# Mutational series of a nanobody against mRNA interferase RelE/StbE

Target, bacterial mRNA interferase RelE/StbE: MSSYTIVLAFKAQKQLDKFSDHIATPILEAIANLAEDPRPSGCKKLKGRDGYRIRTGNYRIIYEIFDTDLVIDVVAVGHRKDIYE

Starting nanobody (numbered sequentially, not by an antibody scheme): QVQLVETGGGLVQPGGSLRLSCTASGFSFRMYGMNWVRQAPGKGLEWLSGIVGGTGKTYYADSVKGRFTISRDNAKNTLYLQMNSLQPDDTAVYFCAKDEVFYSPSIPDLDAFDYWGQGTQVTVSS

Modelled complex:
Amino acid sequence: MSSYTIVLAFKAQKQLDKFSDHIATPILEAIANLAEDPRPSGCKKLKGRDGYRIRTGNYRIIYEIFDTDLVIDVVAVGHRKDIYE
Amino acid sequence: QVQLVETGGGLVQPGGSLRLSCTASGFSFRMYGMNWVRQAPGKGLEWLSGIVGGTGKTYYADSVKGRFTISRDNAKNTLYLQMNSLQPDDTAVYFCAKDEVFYSPSIPDLDAFDYWGQGTQVTVSS
Repeated sequence: MSSYTIVLAFKAQKQLDKFSDHIATPILEAIANLAEDPRPSGCKKLKGRDGYRIRTGNYRIIYEIFDTDLVIDVVAVGHRKDIYE
Repeated sequence: QVQLVETGGGLVQPGGSLRLSCTASGFSFRMYGMNWVRQAPGKGLEWLSGIVGGTGKTYYADSVKGRFTISRDNAKNTLYLQMNSLQPDDTAVYFCAKDEVFYSPSIPDLDAFDYWGQGTQVTVSS
């Protein structure tokens, strides 16, 4: 039973817009899977901020989980070499 | 400017097939859920099928499950509905609709669709 709505924040959309379809497709698939499993194996709760991170290939996906409202907000997507805190 | 344009409607005999297309522009197509909705003469809107952003999961109303197939081609910004085994009560105007979100897990509240196409007429008649 699928239980979470997924919203892509404006920042995440801008970041995804820079990627070719080849790069974006596996990222979008990983995001879609969060609807059925918001805390998949390998997810990590972020230190010093709200939210979680999963990785797909060389990219990381930053998201927040709102269990009461059953919403996932994807807040950022980036290449793991682009270190910014 | 967000635009959704449906094509592929027409007259078809009972038992026939038809493929609808919806070409999208003015937004990042692959990042939003897309849906098909129809309105039969004198009736309200009926949600038929949805597809998650990206190449994701598909959903169908019971009335069309097994006969209709939703798909999308994100490279062409195009949404499709393959309709098989059409019957007279499938006669309607068919609309393409954009979700406000990437994915919603339930049968959508139609108020959650922020943009609609103008519709394409499908008539199933002998």

All structures and binding outcomes described here were computed, and none was measured.

Variant 1. Mutating Met31 to Gly in CDR1 gave a design that ranked lower than the start. The methionine had rested against target Leu8, Gln13, Leu16 and Asp17, whereas glycine only grazed Leu8. A new hydrogen bond from the backbone of nanobody Ala75 to target Asp21 apparently did not make up for leaving this patch uncovered.

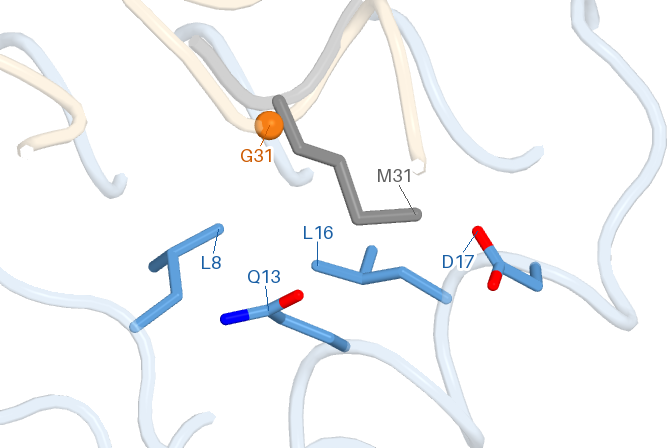
Met31 to Gly, with the old side chain in gray, the new residue in orange and target Leu8, Gln13, Leu16 and Asp17 in blue. The close-ups each come from a single predicted structure, whose polar contacts are dashed; the text counts only contacts that most of the models share.

Variant 2. Pro105 to Tyr, in CDR3, ranked lower than the starting design. Both residues lay against target Ser3, Tyr4 and Thr5, so the contacts alone did not explain the drop. Proline restricts the backbone and may have held the loop in a shape suited to this segment.

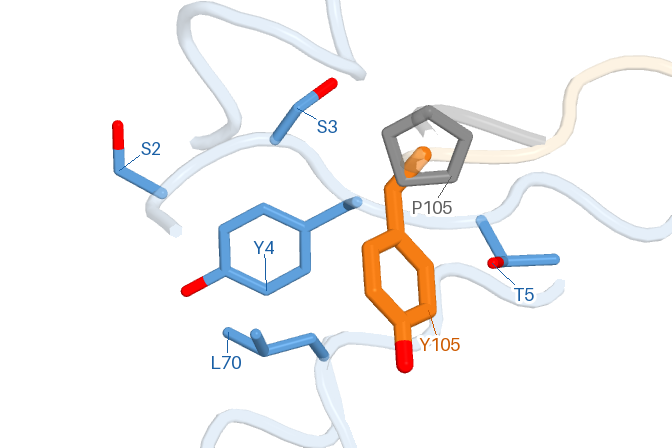
Pro105 to Tyr, with target Ser2, Ser3, Tyr4, Thr5 and Leu70.

Variant 3. Lys57 to Ser, in CDR2, left the ranking about the same and was not retained. Lysine had formed a salt bridge with target Glu36, while serine made no lasting contact. The charge pair probably contributed little, as is common where water competes for both partners.

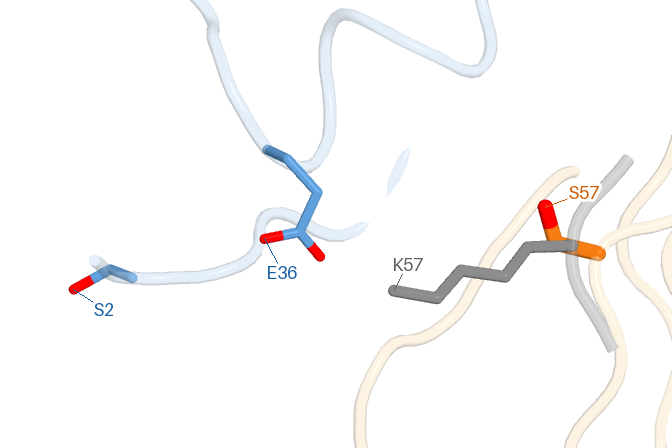
Lys57 to Ser, with target Ser2 and Glu36.

Variant 4. With Tyr32 to Thr in CDR1, the design ranked lower than the start. Tyrosine had leaned on target Gln13 and hydrogen-bonded to it, whereas threonine, presumably too short, had no stable partner. Neighboring nanobody Met31 also lost its contact with target Asp17.

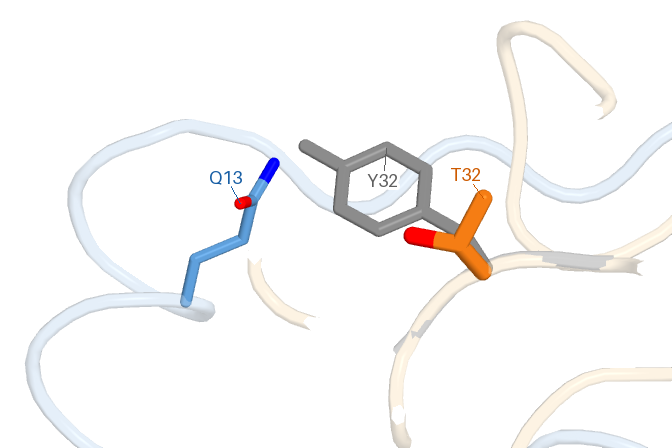
Tyr32 to Thr, with target Gln13.

Variant 5. Gly53 to Ala, in CDR2, ranked higher and became the current lead. Glycine had made no persistent contact, and alanine just brushed target Ala32. Meanwhile, nanobody Lys57 lost its salt bridge to target Glu36, and nanobody Val101 lost contact with target Thr5. The added methyl group may have filled a small gap or steadied the loop, but the contacts did not clearly account for the gain.

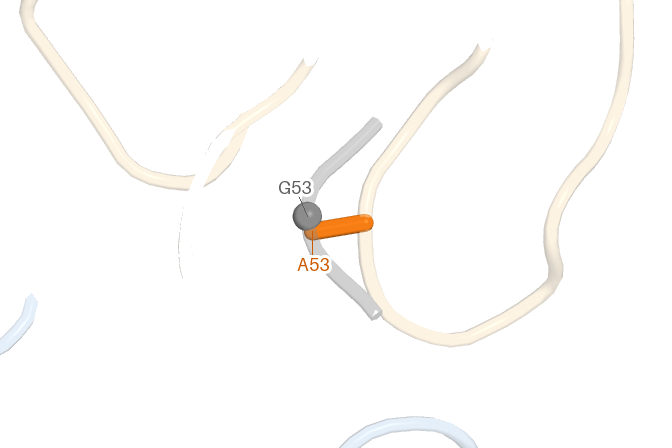
Gly53 to Ala, with no target residue near enough to be drawn.

Variant 6. The CDR3 mutation Tyr103 to Trp ranked lower than the current lead. Tryptophan preserved the main-chain hydrogen bond with target Ile6 and the packing against Ile6 and Ala35, but exchanged packing on target Tyr4 for a hydrogen bond to its backbone. Nanobody Val101 regained contact with target Thr5. The larger ring may have fitted less well despite these additions.

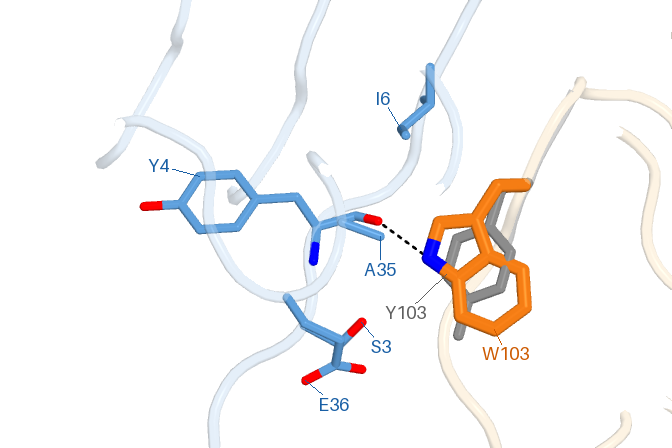
Tyr103 to Trp, with target Ser3, Tyr4, Ile6, Ala35 and Glu36.

Variant 7. Changing Gly54 to Asp in CDR2 lowered the ranking. Glycine had skimmed the target helix at Leu28, Glu29 and Ala32. Aspartate instead hydrogen-bonded to target Thr25 and pressed against Thr25 and Leu28. A side chain here may have hindered the loop's close approach to the helix, outweighing the new interactions.

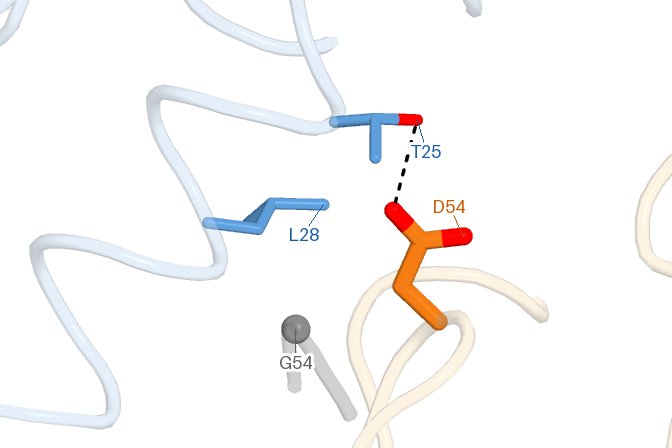
Gly54 to Asp, with the old binder superimposed on the new pose and target Thr25 and Leu28 drawn.

Variant 8. Asp109 to Asn, in CDR3, ranked higher and was carried forward alongside Ala53. Neither residue engaged the target consistently, so the contacts offered no explanation. The mutation removed a negative charge with little change in size, which could have altered loop conformation or longer-range electrostatics.

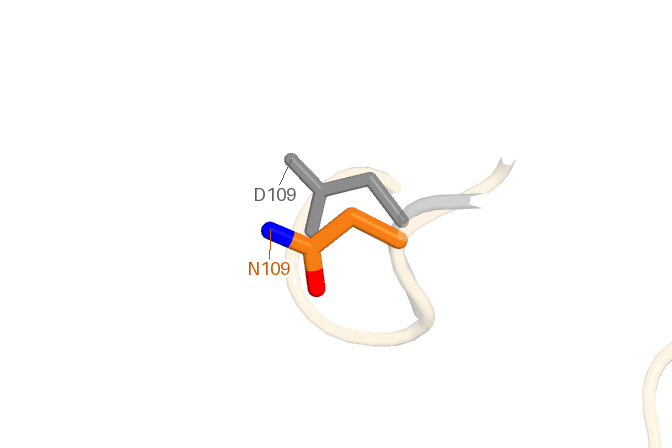
Asp109 to Asn, with no target residue close enough to show.

Variant 9. After Ser106 to Asn in CDR3, the design ranked roughly level with the current lead, and serine was kept. Neither side chain had a steady partner on the target, consistent with a position that tolerated an exchange of small polar residues.

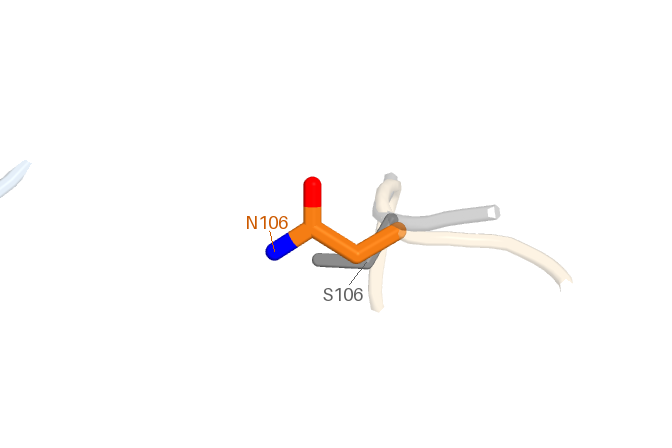
Ser106 to Asn, with no target residue within drawing distance.

Variant 10. Met31 to Leu, in CDR1, made no appreciable difference to the ranking and was not adopted. Like methionine, leucine covered target Leu8, Gln13 and Leu16, although it reached Leu28 in place of Asp17. Together with the glycine variant, this suggested that the patch needed hydrophobic bulk more than methionine in particular.

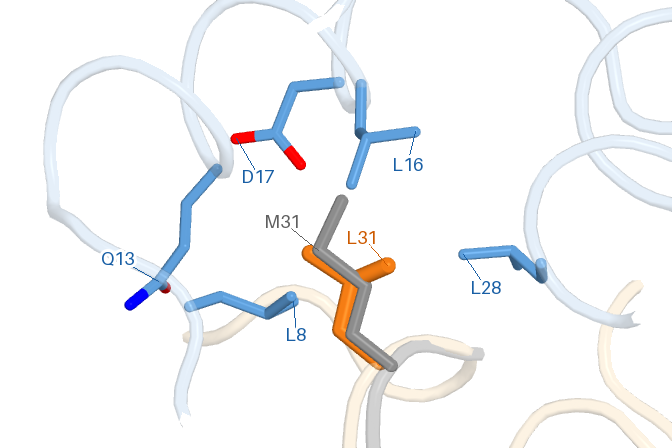
Met31 to Leu, with target Leu8, Gln13, Leu16, Asp17 and Leu28.

Variant 11. Phe102 to Leu, in CDR3, ranked lower than the current lead. Phenylalanine had nestled between the target's strand (Ile6, Leu8) and helix (Leu28, Ile31, Ala32). Leucine kept the main-chain hydrogen bond with Ile6 and most of this packing, but no longer reached Leu28. Incomplete filling of the hydrophobic site was the likely cost, and renewed contact between nanobody Val101 and target Thr5 did not offset it.

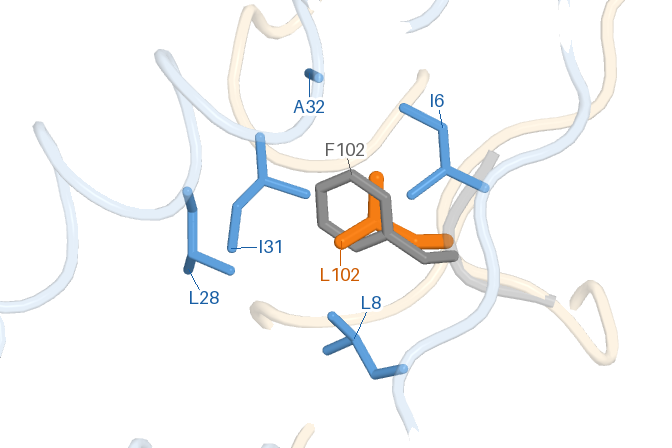
Phe102 to Leu, with target Ile6, Leu8, Leu28, Ile31 and Ala32.

Variant 12. The design carrying Gly54 to Gln in CDR2 ranked far lower. Glutamine settled against target Leu28 but gave up glycine's light contacts with Glu29 and Ala32, while nanobody Val101 again met target Thr5. Since both acidic and neutral replacements fared poorly, limited space or a backbone shape favoring glycine seemed a better explanation than charge.

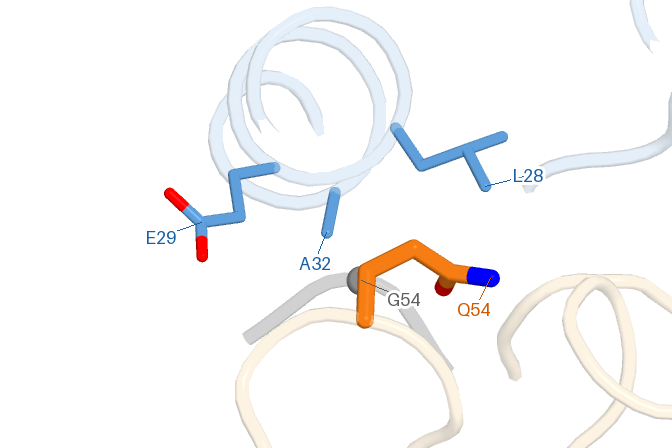
Gly54 to Gln, with target Leu28, Glu29 and Ala32.

Variant 13. Tyr32 to Asp, in CDR1, ranked far lower than the current lead. The hydrogen bond to target Gln13 disappeared, and aspartate formed no stable contact in its place. As with threonine, the side chain probably lacked the reach, and putting a charge where an aromatic ring had been may have added to the penalty.

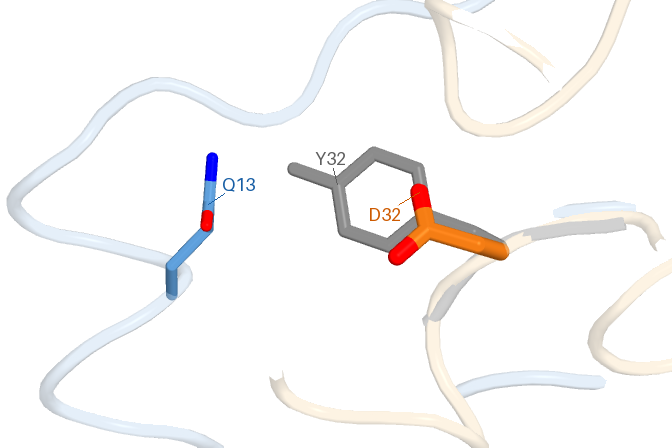
Tyr32 to Asp, with target Gln13.

Variant 14. Pro108 to Gly, in CDR3, ranked higher and joined Ala53 and Asn109 in the current lead. The position had no sustained contact with the target before or after, leaving the gain without a direct explanation. Greater backbone freedom may have let the contacting part of CDR3 settle with less strain.

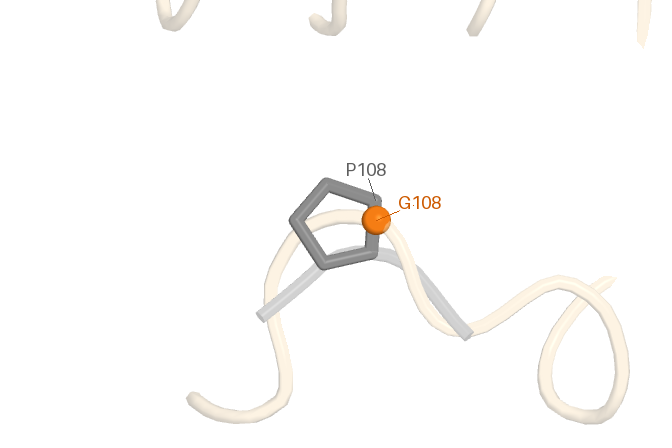
Pro108 to Gly, with no target residue near enough to appear.

Variant 15. With Pro105 to Ala in CDR3, the design ranked far lower. Proline had lain along target Ser3, Tyr4 and Thr5, but the alanine variant could not be placed reliably on the target, so its contacts were uncertain. The drop with both a large and a small replacement pointed to a role for proline's ring shape or rigidity.

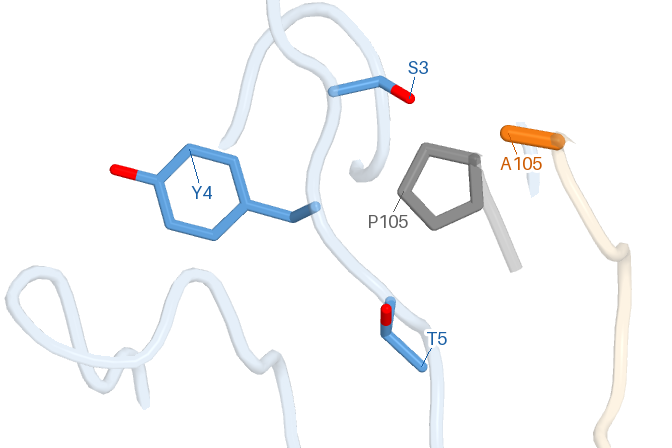
Pro105 to Ala, with target Ser3, Tyr4 and Thr5.

Variant 16. Phe102 to Met, in CDR3, ranked about even with the current lead, which stayed unchanged. Methionine reproduced the main-chain hydrogen bond with target Ile6 and the packing against Ile6, Leu8, Leu28, Ile31 and Ala32. The contrast with leucine suggested that spanning the site as far as Leu28 mattered more than aromaticity.

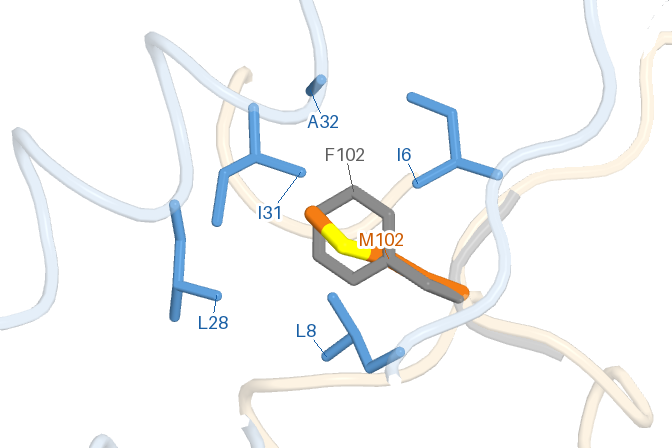
Phe102 to Met, with target Ile6, Leu8, Leu28, Ile31 and Ala32.

The best design overall was variant 14, which combined Gly53 to Ala, Asp109 to Asn and Pro108 to Gly. It ranked far higher than the start, and its interface was predicted with confidence.

Final nanobody: QVQLVETGGGLVQPGGSLRLSCTASGFSFRMYGMNWVRQAPGKGLEWLSGIVAGTGKTYYADSVKGRFTISRDNAKNTLYLQMNSLQPDDTAVYFCAKDEVFYSPSIGNLDAFDYWGQGTQVTVSS

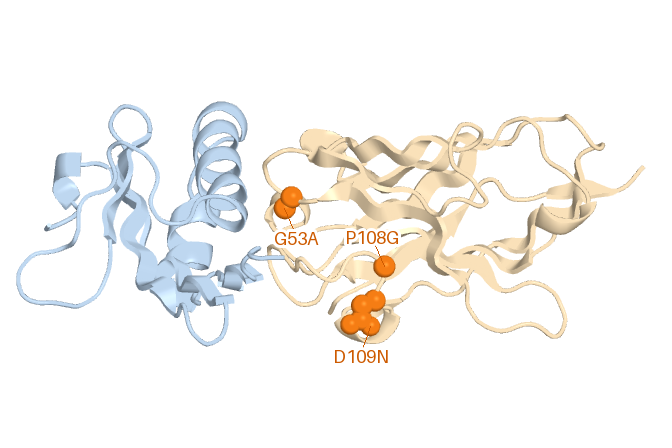
The final complex, with the target in pale blue, the nanobody in pale orange and the side chains that differ from the start as orange spheres.

The predictions favored a binder whose CDR3 ran along the target's N-terminal strand, with nanobody residues 102 and 103 hydrogen-bonded through their backbones to target Ile6, and nanobody Val101 against target Val7. Position 102 called for a hydrophobic side chain long enough to reach target Leu28, either Phe or Met. Tyr was preferred to Trp at 103, and Pro to Tyr or Ala at 105.

In CDR1, the favored residues were Met or Leu at 31, covering target Leu8 and Leu16, and Tyr at 32, reaching target Gln13. Nanobody Ser28 hydrogen-bonded to target Asp17. Nanobody Arg30 formed a salt bridge with target Asp21, hydrogen-bonded to the backbone of Leu16 and Phe19, and lay against Leu28. Neither Ser28 nor Arg30 was varied, so their importance remained untested.

Outside these main contacts, predicted binding benefited from Ala53, Gly108 and Asn109 in the nanobody and depended little on its Lys57 salt bridge. The predictions argued against adding bulk at Gly54, removing the side chain at 31, placing short polar residues at 32, underfilling the site around 102 and replacing Pro105.